The target is urease subunit gamma from Jannaschia sp.: MNLTPREKDKLLISLAAMVARGRLERGCKLNHPEAIALITDYVVEGARDGRAVADLMEAGAHVITADQCMDGIAAMIHDVQVEATFPDGTKLVTVHHPIR

The starting binder is a nanobody, numbered sequentially along its chain: QVQLQESGGGSVQAGGSLTLSCAASGYTDSIDIMGWFRQAPGKENEGVAAIDSEDDYPTYADSVKGRFTISRDNAKDTVYLRMNSLKPEDTAIYYCASSVYDEEEDDAEMYWGQGTQVTVSS

Computed backbone of the complex, before any changes:
């Protein structure tokens, strides 16, 4: 099977988000790709549900806290930018300062 | 280089069971995630189950919770997906996948197998 770059990114995010939720469930801290994946997955699913871009930008910064991540991850990630598909088209959602 | 080989696919009646296997070679120490995704005809790829390589903690998509079980053998080179109470909606090509995180490059690479067909008849 040949996946496009977009399909590879989407699958990686889906699997990483599953693992990240499992780590949070058992009290383990997230690494960099797990943190990115959780925030990205939140935005992607919210976009599919038709939520407003402004709502996702705000809510995306409340998905995870710095305490849920390994040391330095929150400071490393300034923005998460997601090209997400909404019912009315593809839009860019940027979550600023996503881990607080 | 990572190589993944799926097996165990086939046809089964609704309510039946199948167990998929994925043999992995070419890595052991740098895998973050092993898991399964599936693609049904005309649908997007869907993550099914994943196992955290650090402590073998399993996670599942909501659509398969309580019916599917992911596990890994003691040698950590084979991952299984035990599928019970199968439904026609579970019909898909199932792919084994792994992700390797490179901390120095701050990047993850994904590997996947050729896929194995699972067909569930009503």
């Amino acid at each position: 099977m040949n996946l496009t770059p977009r399909e590879k990114d989407k699958l990686l995010i889906s699997l990483a988000a599953m693992v990240a939720r499992g780590r949070l469930e058992r009290g383990c801290k997230l690494n960099h790709p797990e943190a990115i994946a959780l925030i990205t997955d939140y935005v992607v699913e919210g976009a599919r549900d038709g939520r407003a871009v402004a709502d996702l930008m705000e809510a995306g910064a409340h998905v995870i806290t710095a305490d849920q991540c390994m040391d330095g991850i929150a400071a490393m990630i300034h923005d998460v930018q997601v090209e997400a598909t909404f019912p009315d088209g593809t839009k860019l959602v940027t979550v600023h300062h996503p881990i607080r | 280089q990572v190589q993944l080989q799926e097996s165990g696919g086939g046809s089964v009646q609704a309510g039946g069971s199948l167990t998929l296997s994925c043999a992995a070679s070419g890595y052991t120490d740098s895998i973050d995630i092993m898991g399964w995704f599936r693609q049904a005809p005309g649908k997007e790829n869907e993550g099914v189950a994943a196992i955290d390589s650090e402590d073998d903690y399993p996670t599942y998509a909501d659509s398969v919770k309580g019916r599917f079980t992911i596990s890994r053998d003691n040698a950590k080179d084979t991952v299984y997906l035990r599928m019970n109470s199968l439904k026609p909606e579970d019909t898909a090509i199932y792919y084994c996948a792994s992700s390797v995180y490179d901390e120095e490059e701050d990047d993850a690479e994904m590997y996947w197998g050729q896929g194995t067909q699972v067909t569930v008849s009503s």

All structures and binding changes here come from computational prediction, and none has been measured at the bench.

Should the binder carry Y57N, its affinity for the target is predicted to fall. In the starting design, our first parent, Tyr57 of CDR2 lies against the target's Gly22 and Arg26 and hydrogen-bonds to Glu25. The mutant cannot be placed reliably, so its contacts are unknown, but asparagine is probably too small to cover the patch of helix that the glycine leaves open.

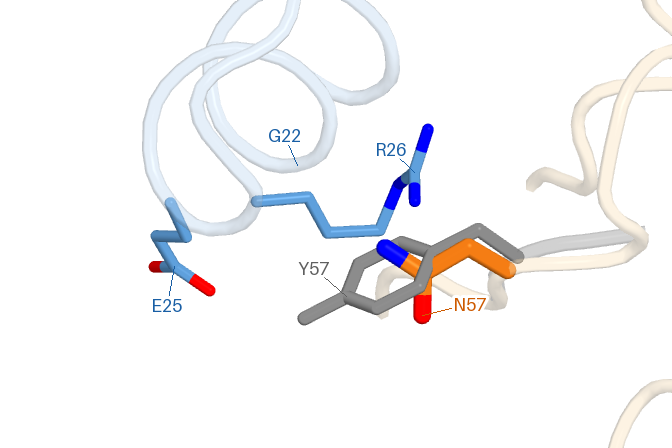
Y57N beside target Gly22, Glu25 and Arg26, with the old side chain in gray, the new one in orange and the target's residues in blue. The close-ups each come from a single predicted structure, whose polar contacts are dashed; the description keeps to bonds found in a majority of the models.

According to the prediction, the Y57R/T59I mutant binds worse than the parent. Besides the tyrosine, it gives up the binder's Thr59, which touches target Met18 and hydrogen-bonds to its backbone. No dependable pose emerges. Isoleucine has no hydroxyl, and the new arginine could be repelled by target Arg26, so either change may be responsible.

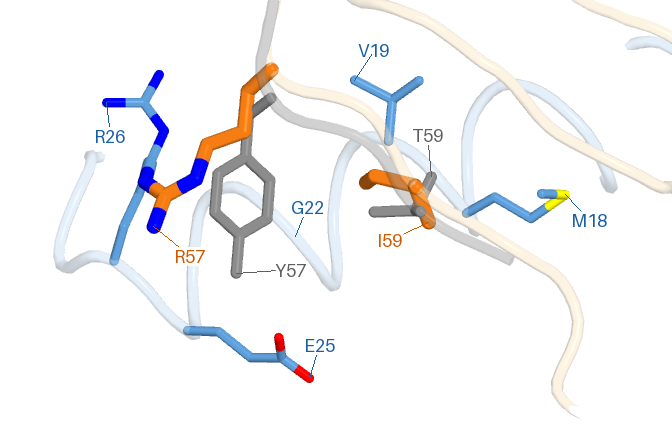
Y57R/T59I with target Met18, Gly22, Glu25 and Arg26.

If I33V is engineered into the binder, the target is expected to find it a looser partner. Ile33 in CDR1 sits on a hydrophobic patch made of the target's Leu15, Ala16 and Val19. Valine is just one carbon smaller, yet the docking becomes uncertain, which suggests that the full reach of isoleucine matters.

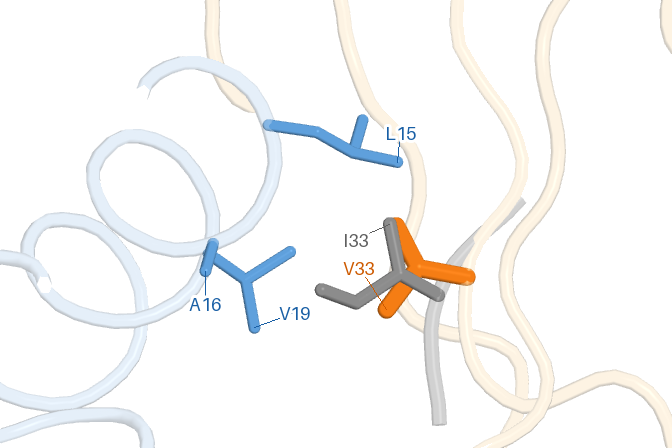
I33V facing target Leu15, Ala16 and Val19.

With D55N, predicted affinity falls. Asp55 in CDR2 forms a salt bridge with target Arg26, and asparagine keeps roughly its shape while removing its charge. The mutant has no trustworthy geometry to inspect, but the lost charge is the likeliest cause.

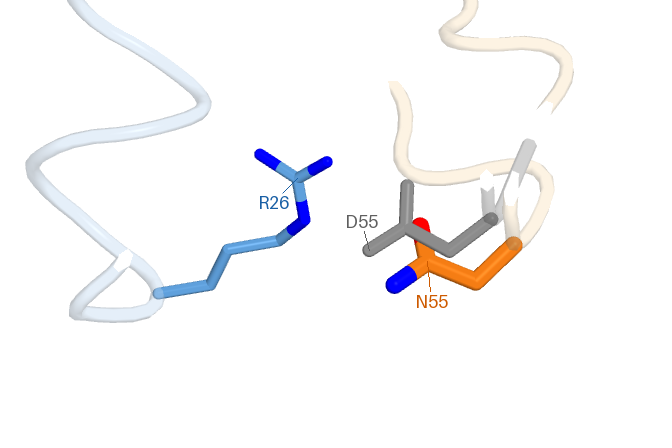
D55N next to target Arg26.

The A108I/M110Q mutant is modelled to bind less well than the parent. In CDR3, Ala108 rests on target Leu12, and Met110 on Leu11 and Leu12. Isoleucine may crowd that surface, and polar glutamine may suit it poorly, though with paired changes and an unresolved binding mode we cannot tell which matters.

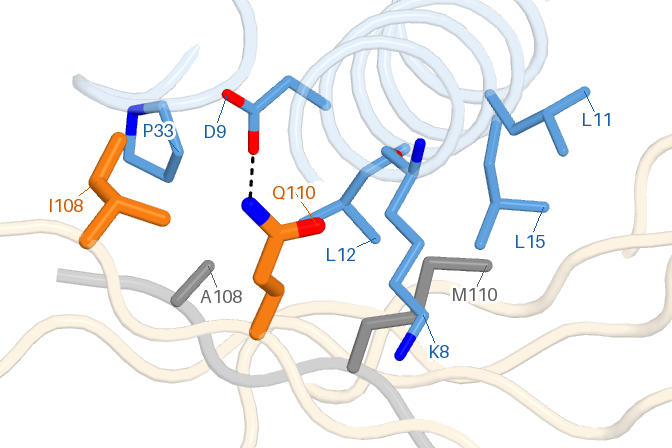
A108I/M110Q with target residues including Leu11, Leu12 and Leu15.

Introducing T59W makes the binder a looser partner in the prediction. A bulky indole replaces the small CDR2 side chain that bonds to the backbone of target Met18. The complex is no longer predicted with confidence, perhaps because there is little room so close to the helix.

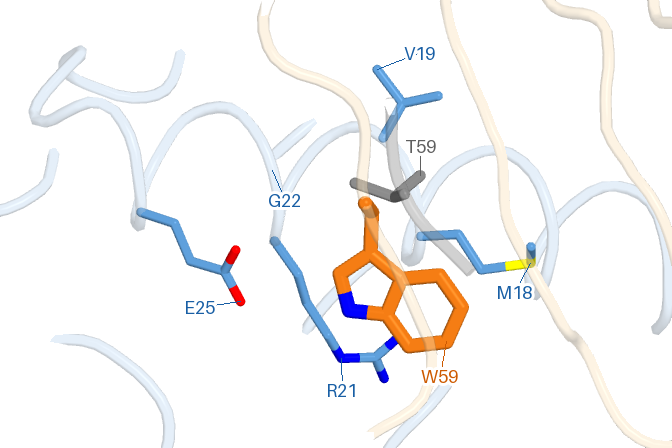
T59W near target Met18, Val19, Arg21, Gly22 and Glu25.

Should the binder carry E54R, its computed affinity rises. Glu54 in CDR2 pairs with target Arg23, so reversing its charge looks risky. Arg54, however, lies along Arg23 despite their like charges and makes a salt bridge with target Glu34. That glutamate is also close to the binder's Asp52, so a positive residue may relieve a local excess of acid. This mutant becomes the parent.

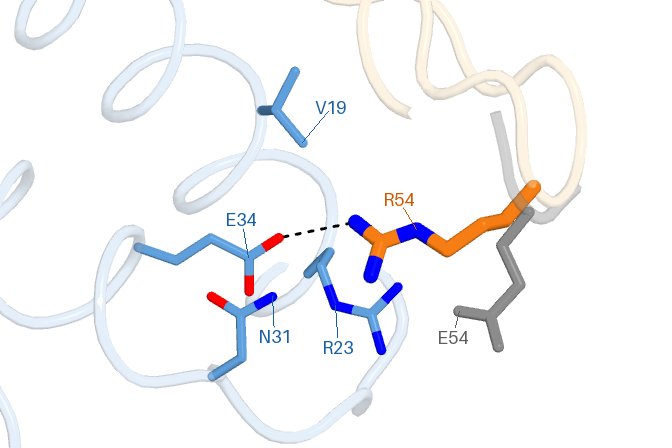
E54R among target Val19, Arg23, Asn31 and Glu34.

The prediction has Y101F/D106G binding better than the parent. In CDR3, Tyr101 contacts target Pro33, whereas Phe101 reaches Glu34 as well. The binder's Asp106 leans on target His32, whereas Gly106 hydrogen-bonds to it through the main chain. The binder's Glu103 also gains a backbone hydrogen bond to His32, along with packing and a hydrogen bond to target Asn31. Glycine's flexibility may let the loop settle, although neither change is tested alone. Both are carried forward.

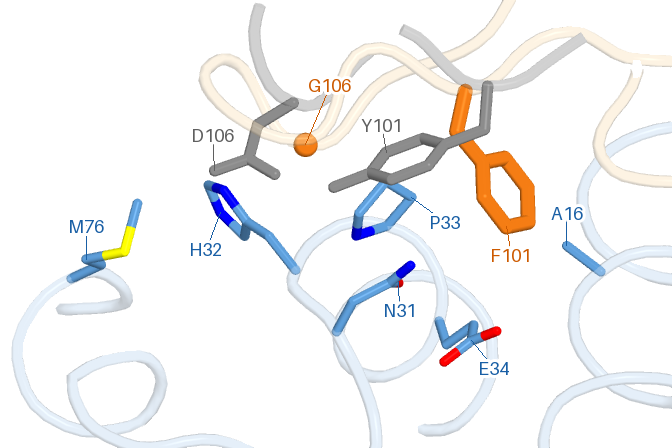
Y101F/D106G around target Asn31, His32, Pro33 and Glu34.

If D55E/Y57G is built in, the target is expected to find the binder a far looser partner. Glycine removes the ring that covers target Gly22 and Arg26 and bonds to Glu25, while glutamate lengthens the acid that pairs with Arg26. No reliable arrangement is found, but the loss fits the earlier sensitivity of both CDR2 positions.

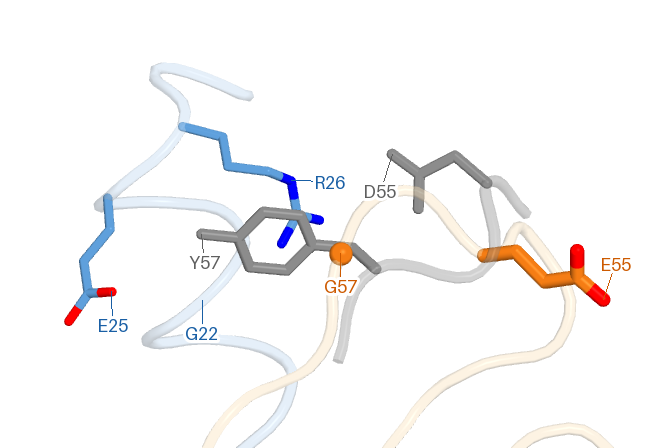
D55E/Y57G beside target Gly22, Glu25 and Arg26.

With T59R, predicted affinity drops steeply. In this parent the binder's Thr59 still touches target Met18, though without the hydrogen bond. The mutant's placement is uncertain; as with tryptophan, excess bulk is a plausible reason.

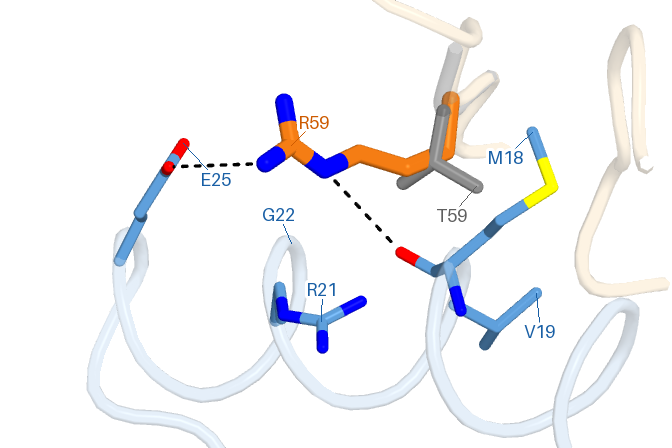
T59R near target Met18, Arg21, Gly22 and Glu25.

According to the prediction, R54E/E103D binds far worse than the parent. The binder's Glu54 returns to its salt bridge with target Arg23, and the link to Glu34 goes. In CDR3, the shorter Asp103 keeps no stable contact where Glu103 engages target Asn31, His32 and Pro33, and the binder's Glu104 and Gly106 lose their backbone bonds to His32. The reversion undoes a gain seen on its own, and the loosened loop probably adds to the cost.

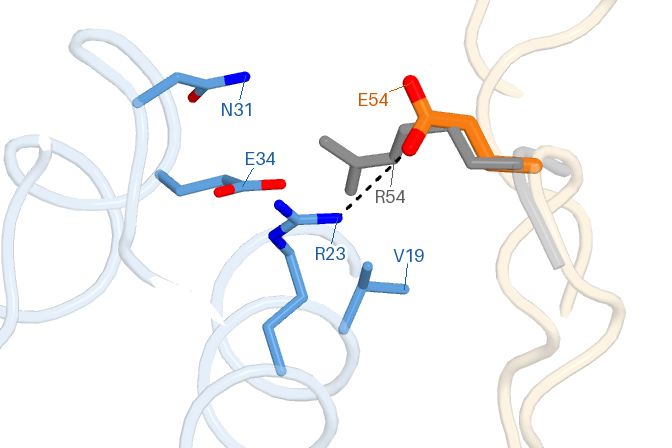
R54E among target Val19, Arg23, Asn31 and Glu34.

Engineering in M110Y gives the target a looser partner, as modelled. The binder's Met110 spans target Leu11 and Leu12, but tyrosine holds only Leu12, and the salt bridge from framework Glu44 to target Lys10 disappears too. A rigid ring seems to follow this surface less well than a flexible chain.

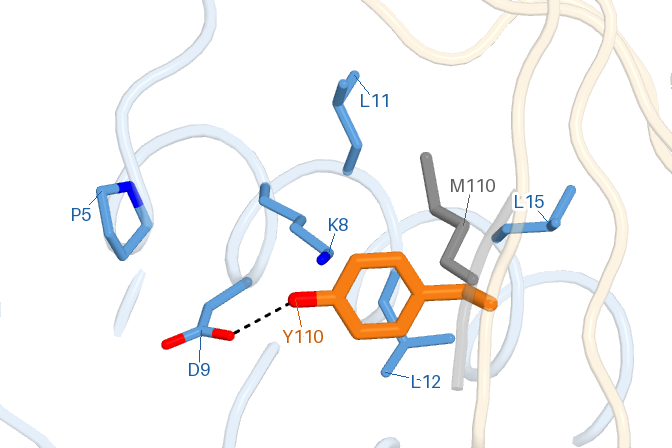
M110Y with target residues including Lys8, Leu11 and Leu12.

Should the binder carry R54S/A108S, its affinity is expected to fall sharply. Ser54 only grazes target Arg23 and has no bridge to Glu34, while Ser108 loses alanine's steady hold on target Leu12. The binder's Met110 picks up target Leu15, but that apparently cannot offset weaker contacts in both CDR2 and CDR3.

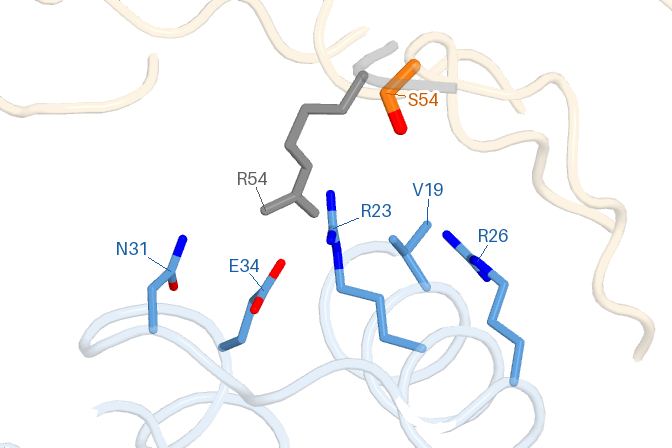
R54S near target Arg23, Arg26 and Glu34.

The Y57G/M110L mutant is computed to bind much worse than the parent. Leu110 preserves methionine's contacts with target Leu11 and Leu12, whereas Gly57 gives up target Gly22 and Glu25 and scarcely reaches Arg26. The CDR3 backbone bonds to target His32 also vanish. The missing ring is the more obvious suspect, though this pairing cannot show that leucine is harmless.

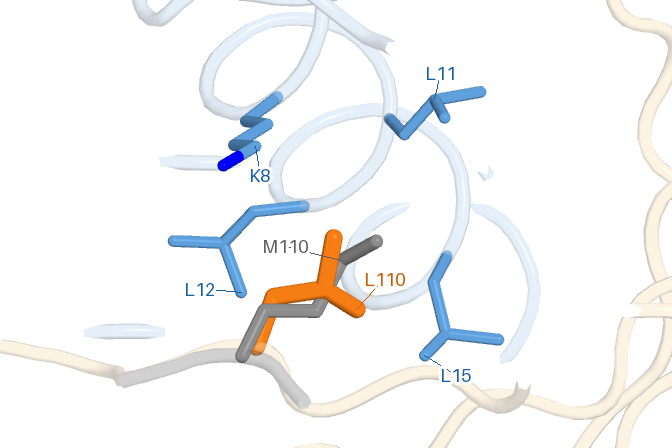
M110L against target Lys8, Leu11, Leu12 and Leu15.

If D52G is introduced, the target is predicted to find the binder a much looser partner. Asp52 in CDR2 touches target Val19 and forms salt bridges with Arg23 and Arg26, and glycine maintains none of this. The binder's Asp55 takes up Arg23, but its Tyr57 loses the bond to target Glu25. Asp52 appears to organize this charged region, which would outweigh its awkward closeness to target Glu34.

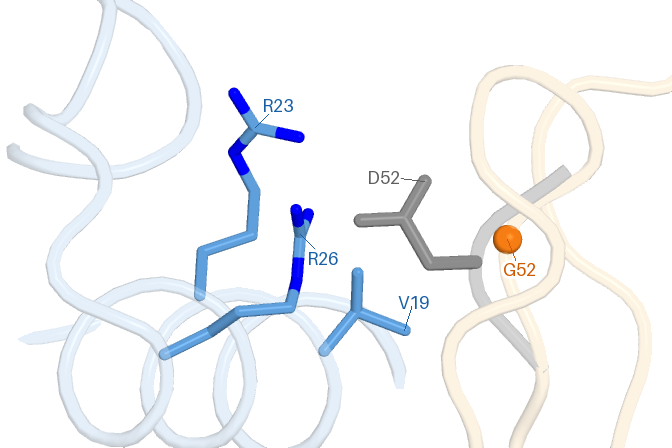
D52G facing target Val19, Arg23 and Arg26.

With F101Y/G106F, modelled affinity falls. Tyr101 keeps target Pro33 but exchanges Glu34 for Asn31, and Phe106 trades glycine's backbone bond to target His32 for packing against His32 and Met76. Meanwhile the binder's Glu103 lets go of Asn31. The added aromatic surface seems not to repay the lost hydrogen bonds.

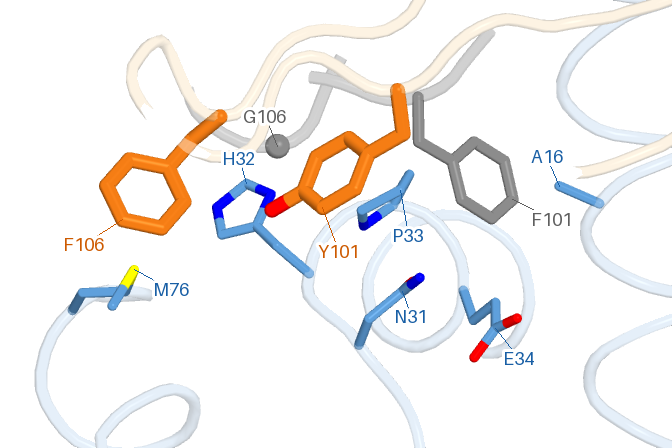
F101Y/G106F around target Asn31, His32, Pro33, Glu34 and Met76.

According to the prediction, T59S/S99I binds far better than the parent. Ser59 stays against target Met18 and recovers the hydrogen bond to its backbone. In CDR3, Ser99 hardly meets target Leu12, whereas Ile99 nestles against both Leu12 and Leu15. The binder's Glu109 gains a salt bridge to target Lys8, which its Met110 now touches too, and framework Gln39 reaches target Met1. Filling a hydrophobic gap is an attractive explanation, but the credit cannot be divided between the changes. Both pass into the new parent.

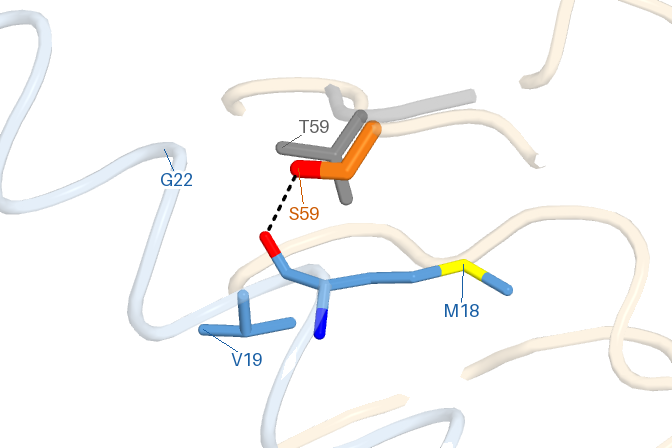
T59S beside target Met18, Val19 and Gly22.

Building in A50Q/M110Y is expected to give a far looser partner. Ala50 in CDR2 just brushes target Leu15, Met18 and Val19. Gln50 presses on Val19, while the binder's Asp52 loses that residue and its Ile33 loses target Ala16, which suggests crowding. Tyr110, already unfavorable alone, keeps target Leu12 but drops Lys8 and Leu11.

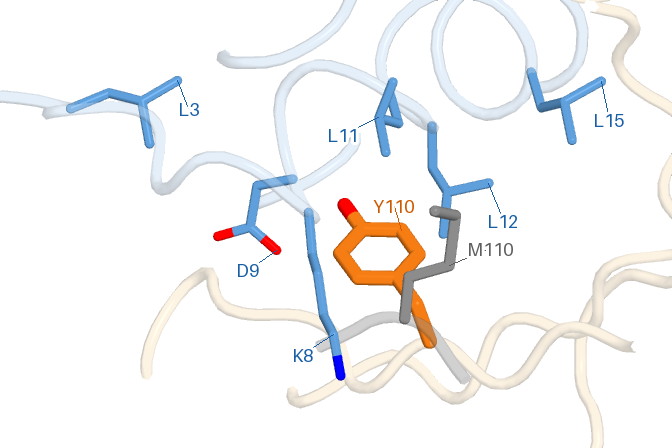
M110Y with target Leu3, Lys8, Leu11 and Leu12.

Should the binder carry Y57F/G106P, its predicted affinity falls. Phe57 still covers target Gly22 and Arg26 but has no hydroxyl for Glu25. Pro106 touches target His32 without glycine's backbone bond, and the binder's Glu103 loses its own bond to that histidine. Proline lacks an amide hydrogen and restricts the backbone, so either change could account for the decline.

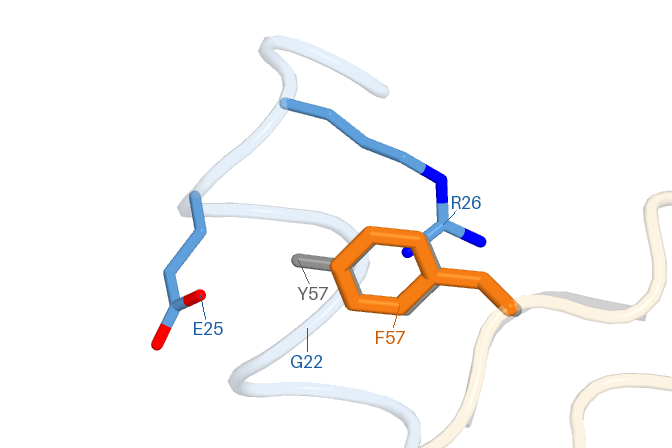
Y57F beside target Gly22, Glu25 and Arg26.

The best design overall carries E54R/T59S/S99I/Y101F/D106G, has a confidently modelled interface and is predicted to bind far better than the start: QVQLQESGGGSVQAGGSLTLSCAASGYTDSIDIMGWFRQAPGKENEGVAAIDSRDDYPSYADSVKGRFTISRDNAKDTVYLRMNSLKPEDTAIYYCASIVFDEEEGDAEMYWGQGTQVTVSS

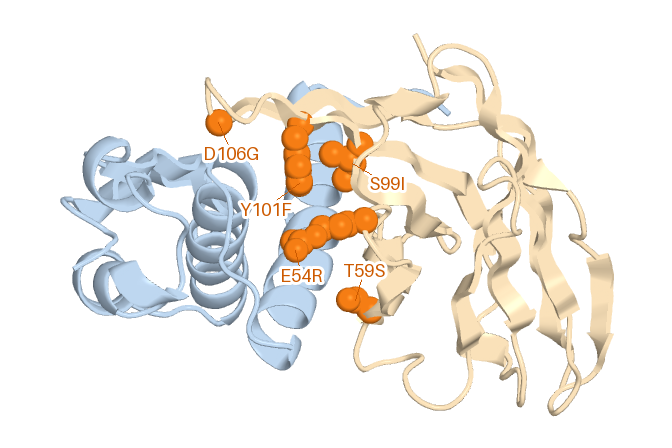
The whole final complex, with the target in pale blue, the binder in pale orange and the side chains that differ from the start as orange spheres.

The predictions favor a binder that covers the target's hydrophobic stretch from Leu11 to Val19 with well-fitted aliphatic side chains, here Ile33, Ile99, Ala108 and Met110. Framework Phe37 and Trp112 extend that cover toward the target's N-terminus, and binder Glu44 and Glu109 pair with target Lys10 and Lys8, though none of these positions is varied.

In CDR2 they favor Asp52 and Asp55 facing the target's arginines, tyrosine at 57, and a small hydroxyl-bearing residue at 59. Arginine is preferred at 54, although its bridge to target Glu34 is absent from the final model and so may not be the whole explanation. In CDR3, the favored combination is Phe101, Glu103 and Gly106, with the loop's backbone hydrogen-bonded to target His32.

The predictions argue against shortening binder Ile33, removing the charge at 52 or 55, losing the ring at 57, adding bulk at 59 or placing tyrosine at 110. On the weaker evidence of paired changes, they also discourage glutamine at 50, serine or isoleucine at 108, and a large or rigid residue at 106.